# Fitting a helical minibinder to a BcpO-related repeat protein

The binder covered a surface of strands and loops on the BcpO-related WXXGXW repeat protein from Pseudomonadota. This surface offered arginines and a histidine beside a tryptophan, a strand patch of mixed polarity, and small hydrophobic side chains near the N-terminus.

Target sequence: MASAQVSISISVGTPPPPPRYEVVPPPRRGYVWAPGYWNWGKHGYVWIAGSWHRARPGYLYHHPRWVRSGDRWDYHQAYWGRDPRWHRDRGRHRGHHKHHGDHDH

Starting binder, 85 residues: QPLSYAEVAERMLSLFEAGRLSKEDMRARIDRMMDEASRRLGEASEEEEEEYFDEYLMLEDAQPLFDAGLYEQLRQYLEKARAAQ

Predicted starting complex, target first:
């Protein structure tokens, strides 16, 4: 099985451009909007358009980002990390869950 | 033994790069694999959830790389995903 944390190492000497404007669509049940971002191709930065990613209960989506390291910029890809505050039978953590009284599930 | 989603995606990428699979057909195959992985994840036992999530995530990560034409990065990603098994 492939690890969810498999990463591609990219380090470049040019800062990313500002993000492009995108219209954020209305919320879609069961999905998280992943905003567009700059990736790196053969000829420099390549814009990746925003898209819907399936929400996973108990996980948080972490958007890709470029992080400055000295004179270079390192790419940190998107990943889904475990939400330490989520509990299977509670669902209290904010996102797509609601809480009414002691437990609304 | 059945091929992993990463192995299937690698083979499809090779067919695509060889001109034997159109971009539209490659994308449709990725979508079908994502749909299957999503159904499996939705039916996963507690013990299976981490594995099935990782499979779905790999495809979710691959799709935008393919759409943007980042084929070398996609191949490297798929090879690493396969090797991590």
């Amino acid at each position: 099985m492939a690890s969810a944390q498999v990463s591609i190492s990219i380090s470049v000497g040019t800062p990313p451009p500002p993000p492009r404007y995108e219209v954020v669509p209305p919320p879609r049940r069961g999905y998280v909007w992943a905003p567009g971002y700059w990736n790196w191709g053969k000829h420099g930065y390549v814009w990746i358009a925003g898209s819907w990613h399936r929400a996973r209960p108990g996980y948080l989506y972490h958007h890709p980002r470029w992080v400055r390291s000295g004179d270079r910029w390192d790419y940190h890809q998107a990943y889904w990390g475990r939400d330490p505050r989520w509990h299977r039978d509670r669902g209290r953590h904010r996102g797509h869950h609601k809480h009414h009284g002691d437990h609304d599930h | 033994q059945p091929l992993s989603y990463a192995e299937v995606a690698e083979r499809m990428l090779s067919l695509f790069e060889a001109g034997r699979l159109s971009k539209e057909d490659m994308r449709a195959r990725i979508d079908r694999m994502m749909d299957e992985a999503s159904r499996r994840l939705g039916e996963a036992s507690e013990e299976e959830e981490e594995e099935y999530f990782d499979e779905y995530l790999m495809l979710e990560d691959a799709q935008p790389l393919f759409d943007a034409g980042l084929y070398e990065q996609l191949r490297q990603y798929l090879e690493k995903a396969r090797a991590a098994q």

All structures and binding outcomes here were predicted by computer, and none was measured.

At the start, binder S38 in helix 2 hydrogen-bonded to target R54. Helix 3 laid F53, Y56, L57 and E60 across target H53, R54, R56 and W80. Binder L70, in a loop, rested on target N39 and V46, while Q73, Y77 and K80 in helix 4 covered target V6 to I8, N39 and W40.

## 1. D54→N

D54→N, in binder helix 3, left predicted binding about the same, and the starting design was kept. The aspartate had grazed target S3 and A4, and the asparagine grazed S3 and R56. With contacts so light, the charge apparently mattered little in this design.

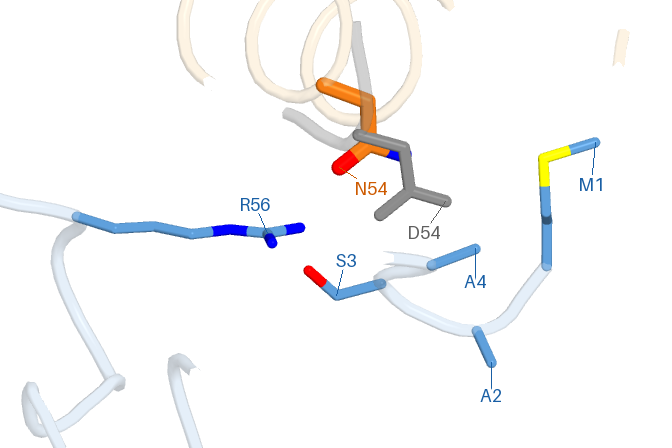
Binder D54→N, with the old side chain in gray, the new one in orange, and target residues including S3, A4 and R56 in blue. In every panel, a dashed line is a polar contact in that particular model; the discussion ignores those that don't recur across predictions.

## 2. A84→L

With A84→L, at the end of helix 4, the binder was predicted to bind more tightly. Alanine had only just reached target V6, whereas leucine brushed M1, A4, Q5 and V6. The longer hydrophobic side chain probably covered the target's N-terminal stretch better. This mutant became the best design so far.

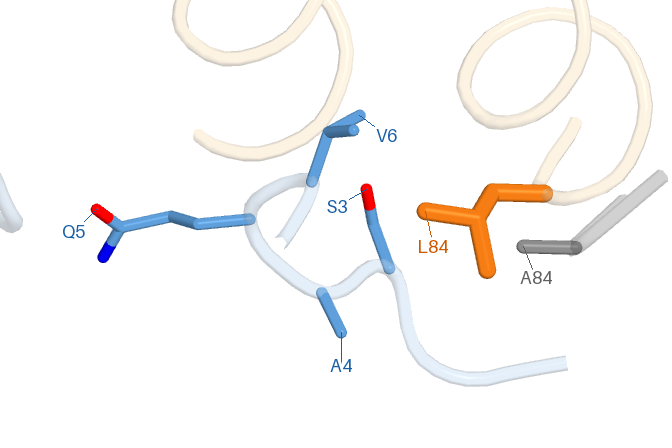
Binder A84→L beside target A4, Q5 and V6.

## 3. E46→R, E50→R, L57→V, D61→N

The helix 3 substitutions E46→R, E50→R, L57→V and D61→N had a negative predicted effect and were dropped. Binder R50 lay against target A2 but close to the like charge of R82, and binder R46 found no steady partner. Valine kept leucine's contact with target W80 but not Q5, and binder L41 lost target R54. Repulsion and poorer packing may both have contributed.

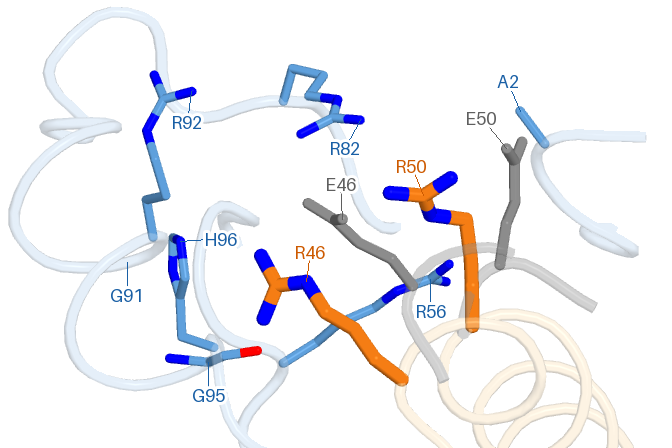
Binder E50→R and E46→R with target A2, R56, R82 and R92.

## 4. S38→F, E46→R, E50→P, A81→K

The mutant carrying S38→F, E46→R, E50→P and A81→K was predicted to bind far more weakly and was discarded. It could not be placed reliably on the target. Phenylalanine lacks the serine hydroxyl that had bonded to target R54, and proline could have distorted helix 3, but neither change was tested alone.

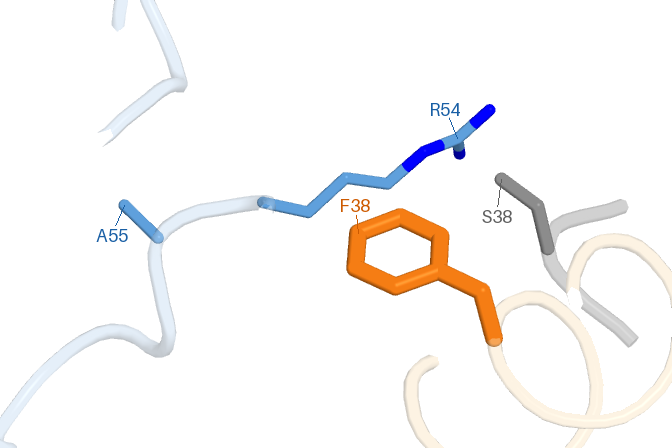
Binder S38→F beside target R54 and A55.

## 5. S38→E, E50→D, Q73→N

Together, S38→E, E50→D and Q73→N made no clear predicted difference and were not kept. Binder E38 formed a salt bridge with target R54 and a hydrogen bond to Y31, and binder D50 paired with target R56. Binder N73 bonded to target N39 and the W40 backbone but lacked glutamine's packing against I8. Gains and losses may have cancelled.

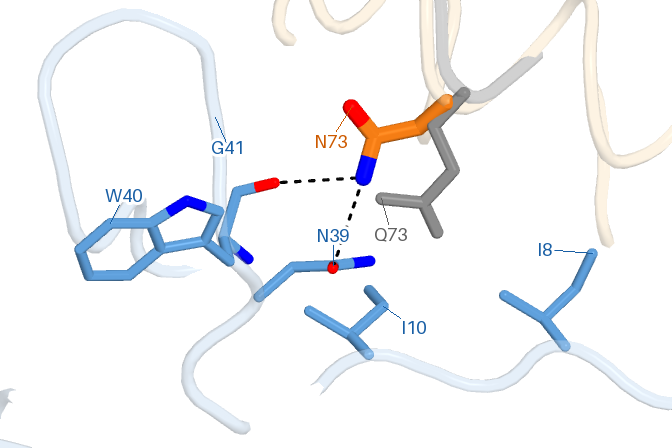
Binder Q73→N among target I8, N39 and W40.

## 6. E46→G, F53→R, D54→N, L57→E

The predicted effect of E46→G, F53→R, D54→N and L57→E was strongly negative, so the set was dropped. No dependable complex emerged. Binder F53 had lain on target A55 and R56, and binder D54 by now formed a salt bridge with that arginine. Adding a positive charge there while removing its partner was one plausible cause.

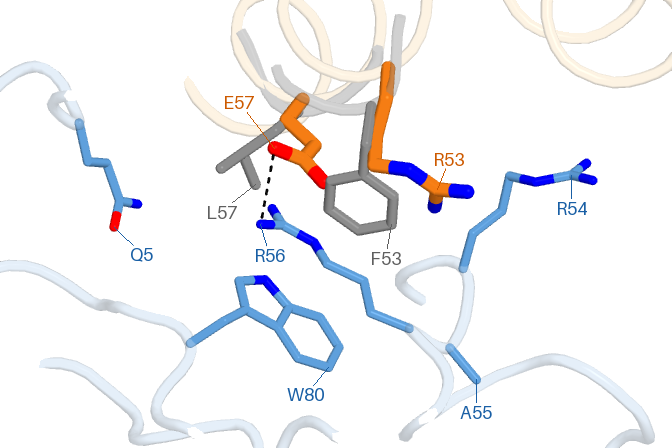
Binder L57→E and F53→R with target Q5, A55, R56 and W80.

## 7. E46→Q, E49→L, Y77→W

Combining E46→Q, E49→L and Y77→W weakened predicted binding greatly, and the best design so far stood. The mutant's placement was uncertain. The two glutamates had made little or no contact, whereas binder Y77 had sat on target V6 and I8, so the bulkier tryptophan was a reasonable but unproven suspect.

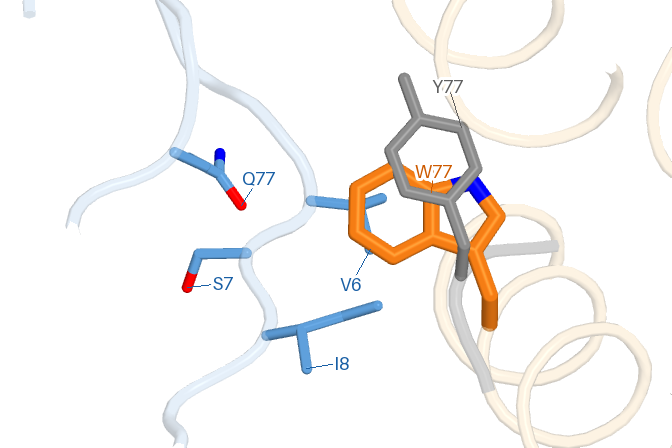
Binder Y77→W near target V6, S7 and I8.

## 8. K80→Y

On its own, K80→Y in helix 4 had a large negative predicted effect and was rejected. Lysine had packed against target V6 and hydrogen-bonded to the S7 backbone, while the mutant had no trustworthy binding mode. A rigid ring probably could not imitate a flexible chain with a donor at its tip.

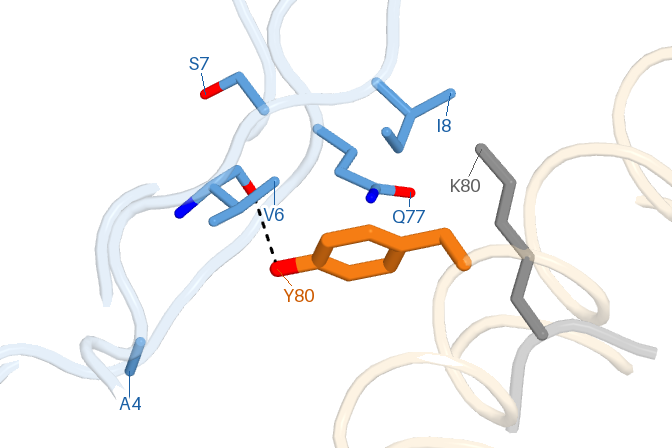
Binder K80→Y alongside target V6, S7 and I8.

## 9. E46→D, E60→I, L65→Q, A81→Y

With E46→D, E60→I, L65→Q and A81→Y, the binder was predicted to bind much more weakly, and none was retained. The complex was too uncertain to interpret. Binder E60 had hydrogen-bonded to target H53 and the R54 backbone, which an isoleucine side chain cannot do. The other three positions had made only glancing contacts, though they could have shared the blame.

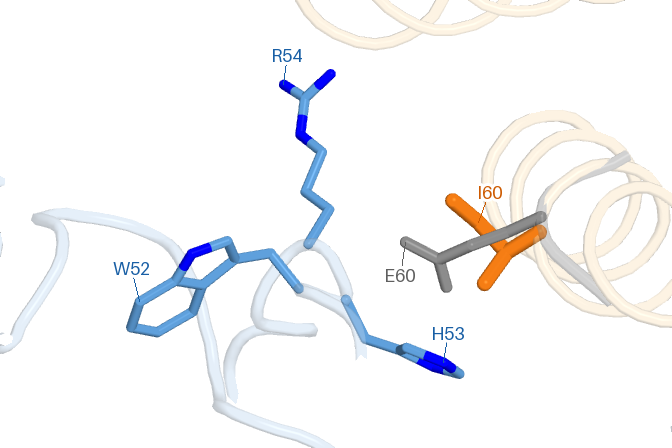
Binder E60→I, laid onto the earlier design's pose, with target W52, H53 and R54.

## 10. D31→S, S38→E, E50→D

Predicted binding hardly moved with D31→S, S38→E and E50→D, which were not carried forward. Binder position 31 had no steady contact either way. Binder E38 traded serine's hydrogen bonds to target R54 for a salt bridge, and binder D50 paired with target R56. Again, extra salt bridges brought no net benefit.

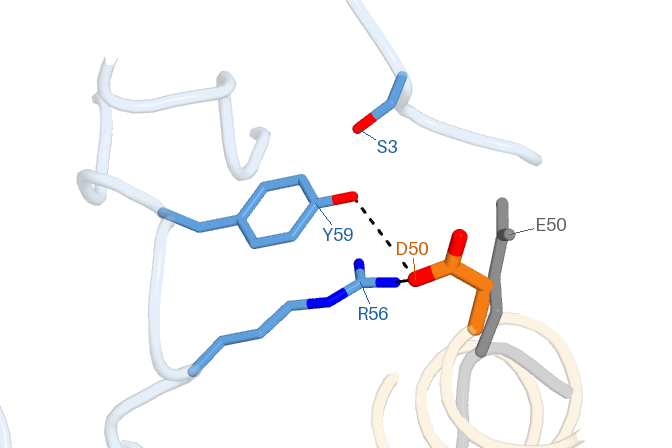
Binder E50→D with target S3, R56 and Y59.

## 11. A68→F

A68→F, in helix 3, was predicted to weaken binding sharply and was discarded. Alanine had skimmed target V46 and I48, and phenylalanine packed against I48. These contacts did not explain the loss, although the position may have had room only for a small residue.

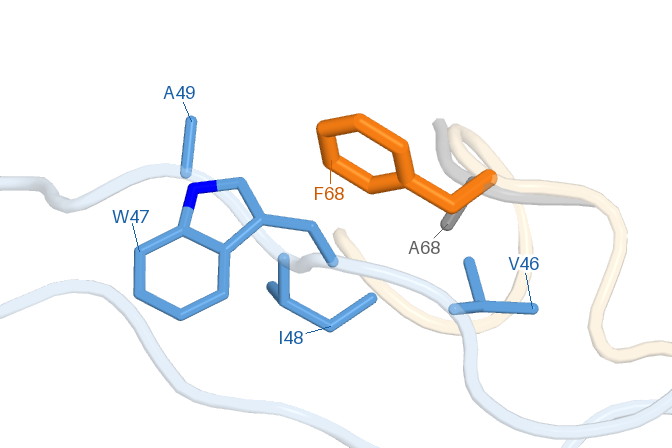
Binder A68→F beside target V46 and I48.

## 12. L57→E

The single substitution L57→E was about neutral for predicted binding and was not adopted. Leucine had rested on target Q5 and W80. Glutamate kept the W80 packing and added a hydrogen bond to it, while binder E50 gained one to target Y59. A tryptophan offers both a flat face and an NH donor, which may explain why either residue fitted.

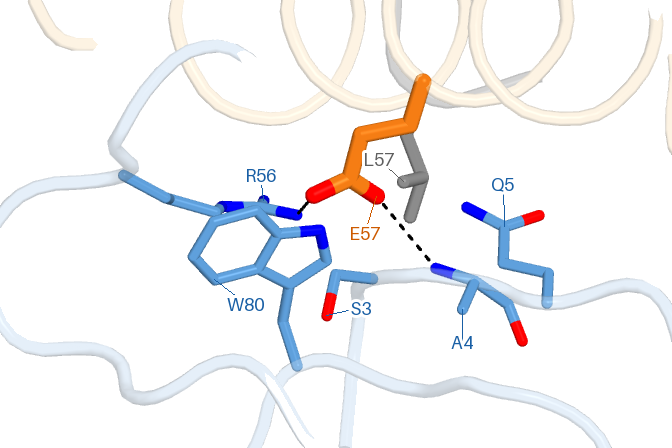
Binder L57→E with target Q5, R56 and W80.

## 13. E50→D, P64→I, Q73→N

E50→D, P64→I and Q73→N had a positive predicted effect, making this the best design so far. Where glutamate had made only light contact, binder D50 formed salt bridges with target R56 and R82 and hydrogen-bonded to Y59. Binder I64 brushed target Y37, S51 and H53 as well as I48, and binder N73 bonded to the target W40 backbone.

E50→D and Q73→N had brought no gain in mutant 5, so replacing a proline within helix 3 may have helped. That mutant also carried S38→E, however, so the credit could not be assigned.

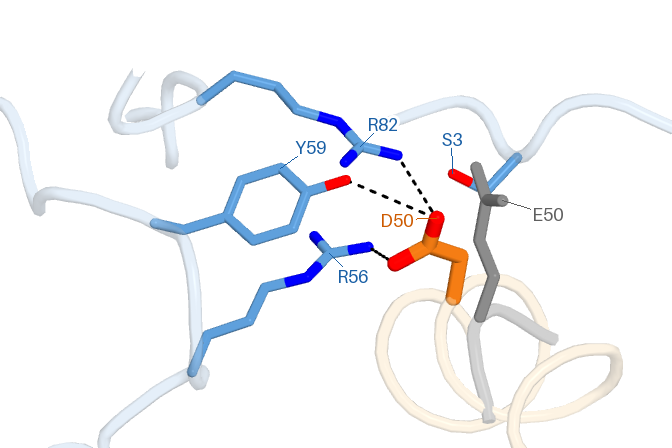
Binder E50→D among target S3, R56, Y59 and R82.

## 14. R11→Q, G42→D, L57→E, D61→Q

The mutant with R11→Q, G42→D, L57→E and D61→Q was predicted to bind more tightly, and all four were carried forward. Binder D42 made a salt bridge with target R54, which glycine had scarcely reached. Binder E57 bonded to target W80 and now also paired with R56. Binder Q61 grazed target Y37, and binder Q11 had no steady contact. Better charge matching was a likely reason, though no substitution was isolated.

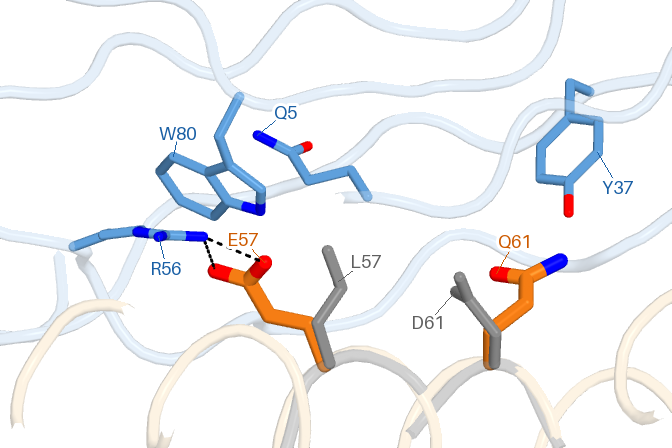
Binder L57→E and D61→Q with target Q5, Y37, R56 and W80.

## 15. D50→E

The reversion D50→E left predicted binding essentially unchanged, so aspartate stayed. Glutamate preserved the salt bridge to target R56 and the hydrogen bond to Y59, while giving up the S3 packing and a backbone hydrogen bond to R56. Either acid seemed to serve in this design.

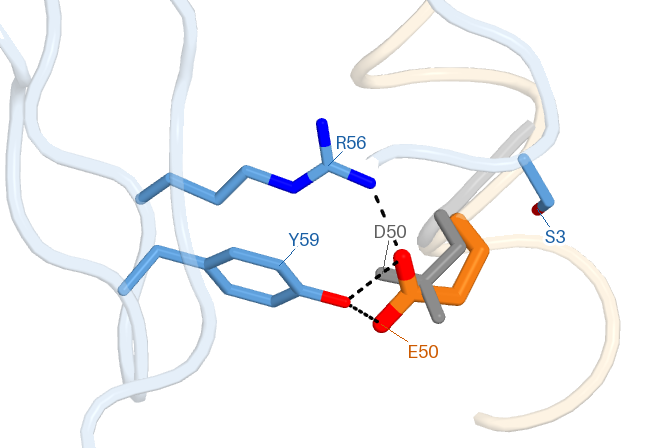
Binder D50→E beside target S3, R56 and Y59.

## 16. L13→F

L13→F, in helix 1, had no appreciable predicted effect and was not kept. Neither side chain made steady contact with the target. Elsewhere, binder Y77 and A81 gained packing against target I8 and V6 respectively, without evident benefit.

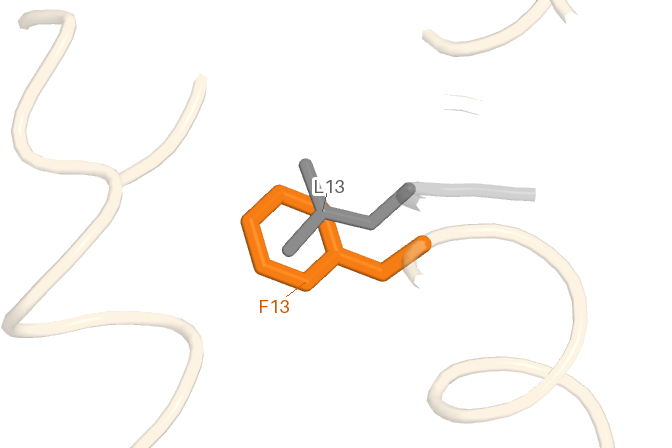
Binder L13→F, with no target residue close enough to draw.

## 17. L70→W

With L70→W, the binder was predicted to bind far more weakly, and leucine was retained. It had sat on target N39 and V46, whereas tryptophan lay against I8, I10 and W40 in a shifted pose. Despite some new contacts, binder E46, D50 and N73 lost their bonds to target R88, Y59 and W40 respectively. Accommodating the large ring apparently pulled other parts of the interface out of register.

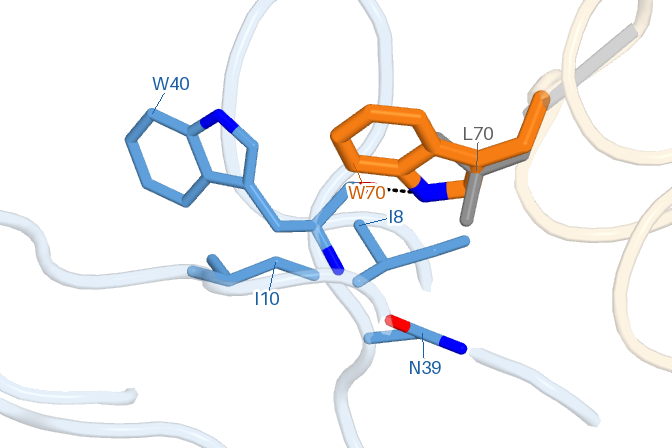
Binder L70→W, with the old binder laid onto the new pose, near target I8, I10, N39 and W40.

## 18. E49→Y, L70→F, L84→V

Predicted binding fell steeply with E49→Y, L70→F and L84→V, and the set was dropped. No reliable pose was found. The substitutions removed the acid paired with target R88, put another aromatic ring in the binder's loop, and shortened the side chain covering target A4 to V6. Any of these could have mattered.

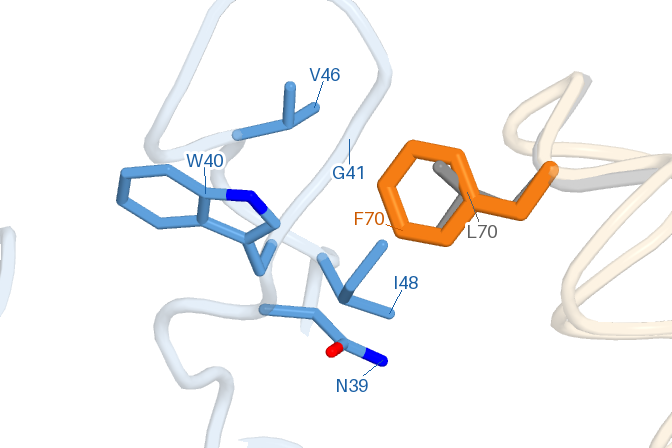
Binder L70→F near target N39, W40 and V46.

## 19. D50→W, F53→Q, K80→W

D50→W, F53→Q and K80→W together had a strongly negative predicted effect and were rejected. The mutant's position on the target was unresolved. Binder D50 had held target R56 and Y59, binder F53 had covered target R54 to P57, and binder K80 had lain on target I8. The result echoed K80→Y, but the three changes could not be separated.

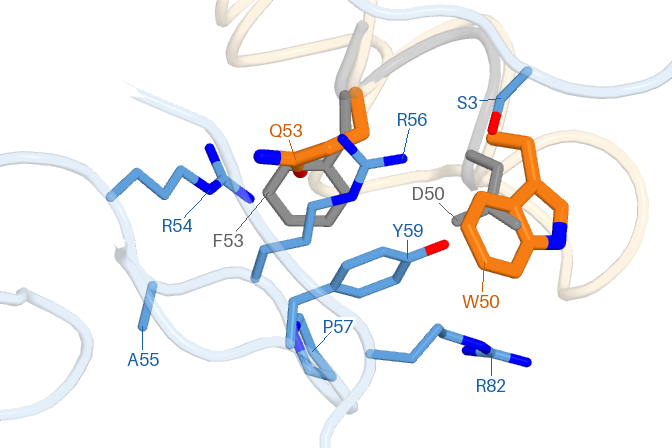
Binder D50→W and F53→Q, laid onto the earlier design's pose, with target R54, R56, P57 and Y59.

## The final design

The best design overall was mutant 14, predicted to bind far more tightly than the start, with a confidently modelled interface. It carried R11→Q, G42→D, E50→D, L57→E, D61→Q, P64→I, Q73→N and A84→L.

Final sequence: QPLSYAEVAEQMLSLFEAGRLSKEDMRARIDRMMDEASRRLDEASEEEEDEYFDEYEMLEQAQILFDAGLYENLRQYLEKARALQ

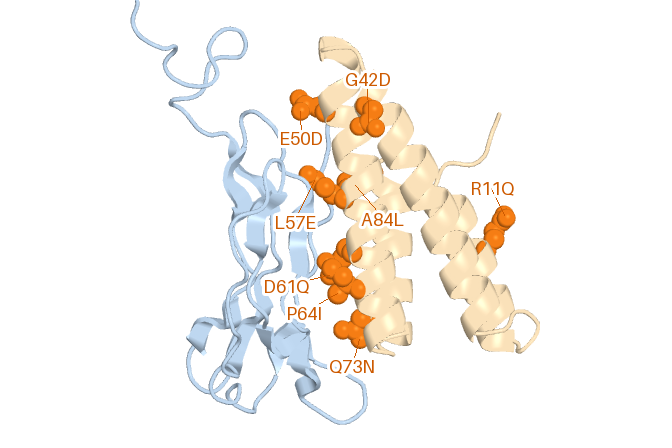
The final complex, with the target in pale blue, the binder in pale orange, and side chains that differ from the start as orange spheres.

## What this target wants from a binder

The predictions favored an acidic face opposite the target's arginines: binder D42 for target R54, binder D50, D54 and E57 for target R56, and binder E46 and E49 for target R88. Either acid suited binder position 50, and either leucine or glutamate suited position 57, so an added polar contact did not guarantee a gain. The best design also kept its aromatic F53 and Y56 over target R54 to P57, and hydrogen bonds from its S38 and E60 to target R54 and H53.

Elsewhere they favored leucine at binder position 70 against target N39 and V46, an amide at binder position 73 near target W40, and binder Y77, K80 and L84 along target A4 to I8.

They most clearly disfavored phenylalanine at binder position 68, tryptophan at 70 and tyrosine at 80, each very costly alone. Arginines facing the basic patch, and replacements of binder F53, E60 or Y77, also fared poorly, though only combined mutants tested them.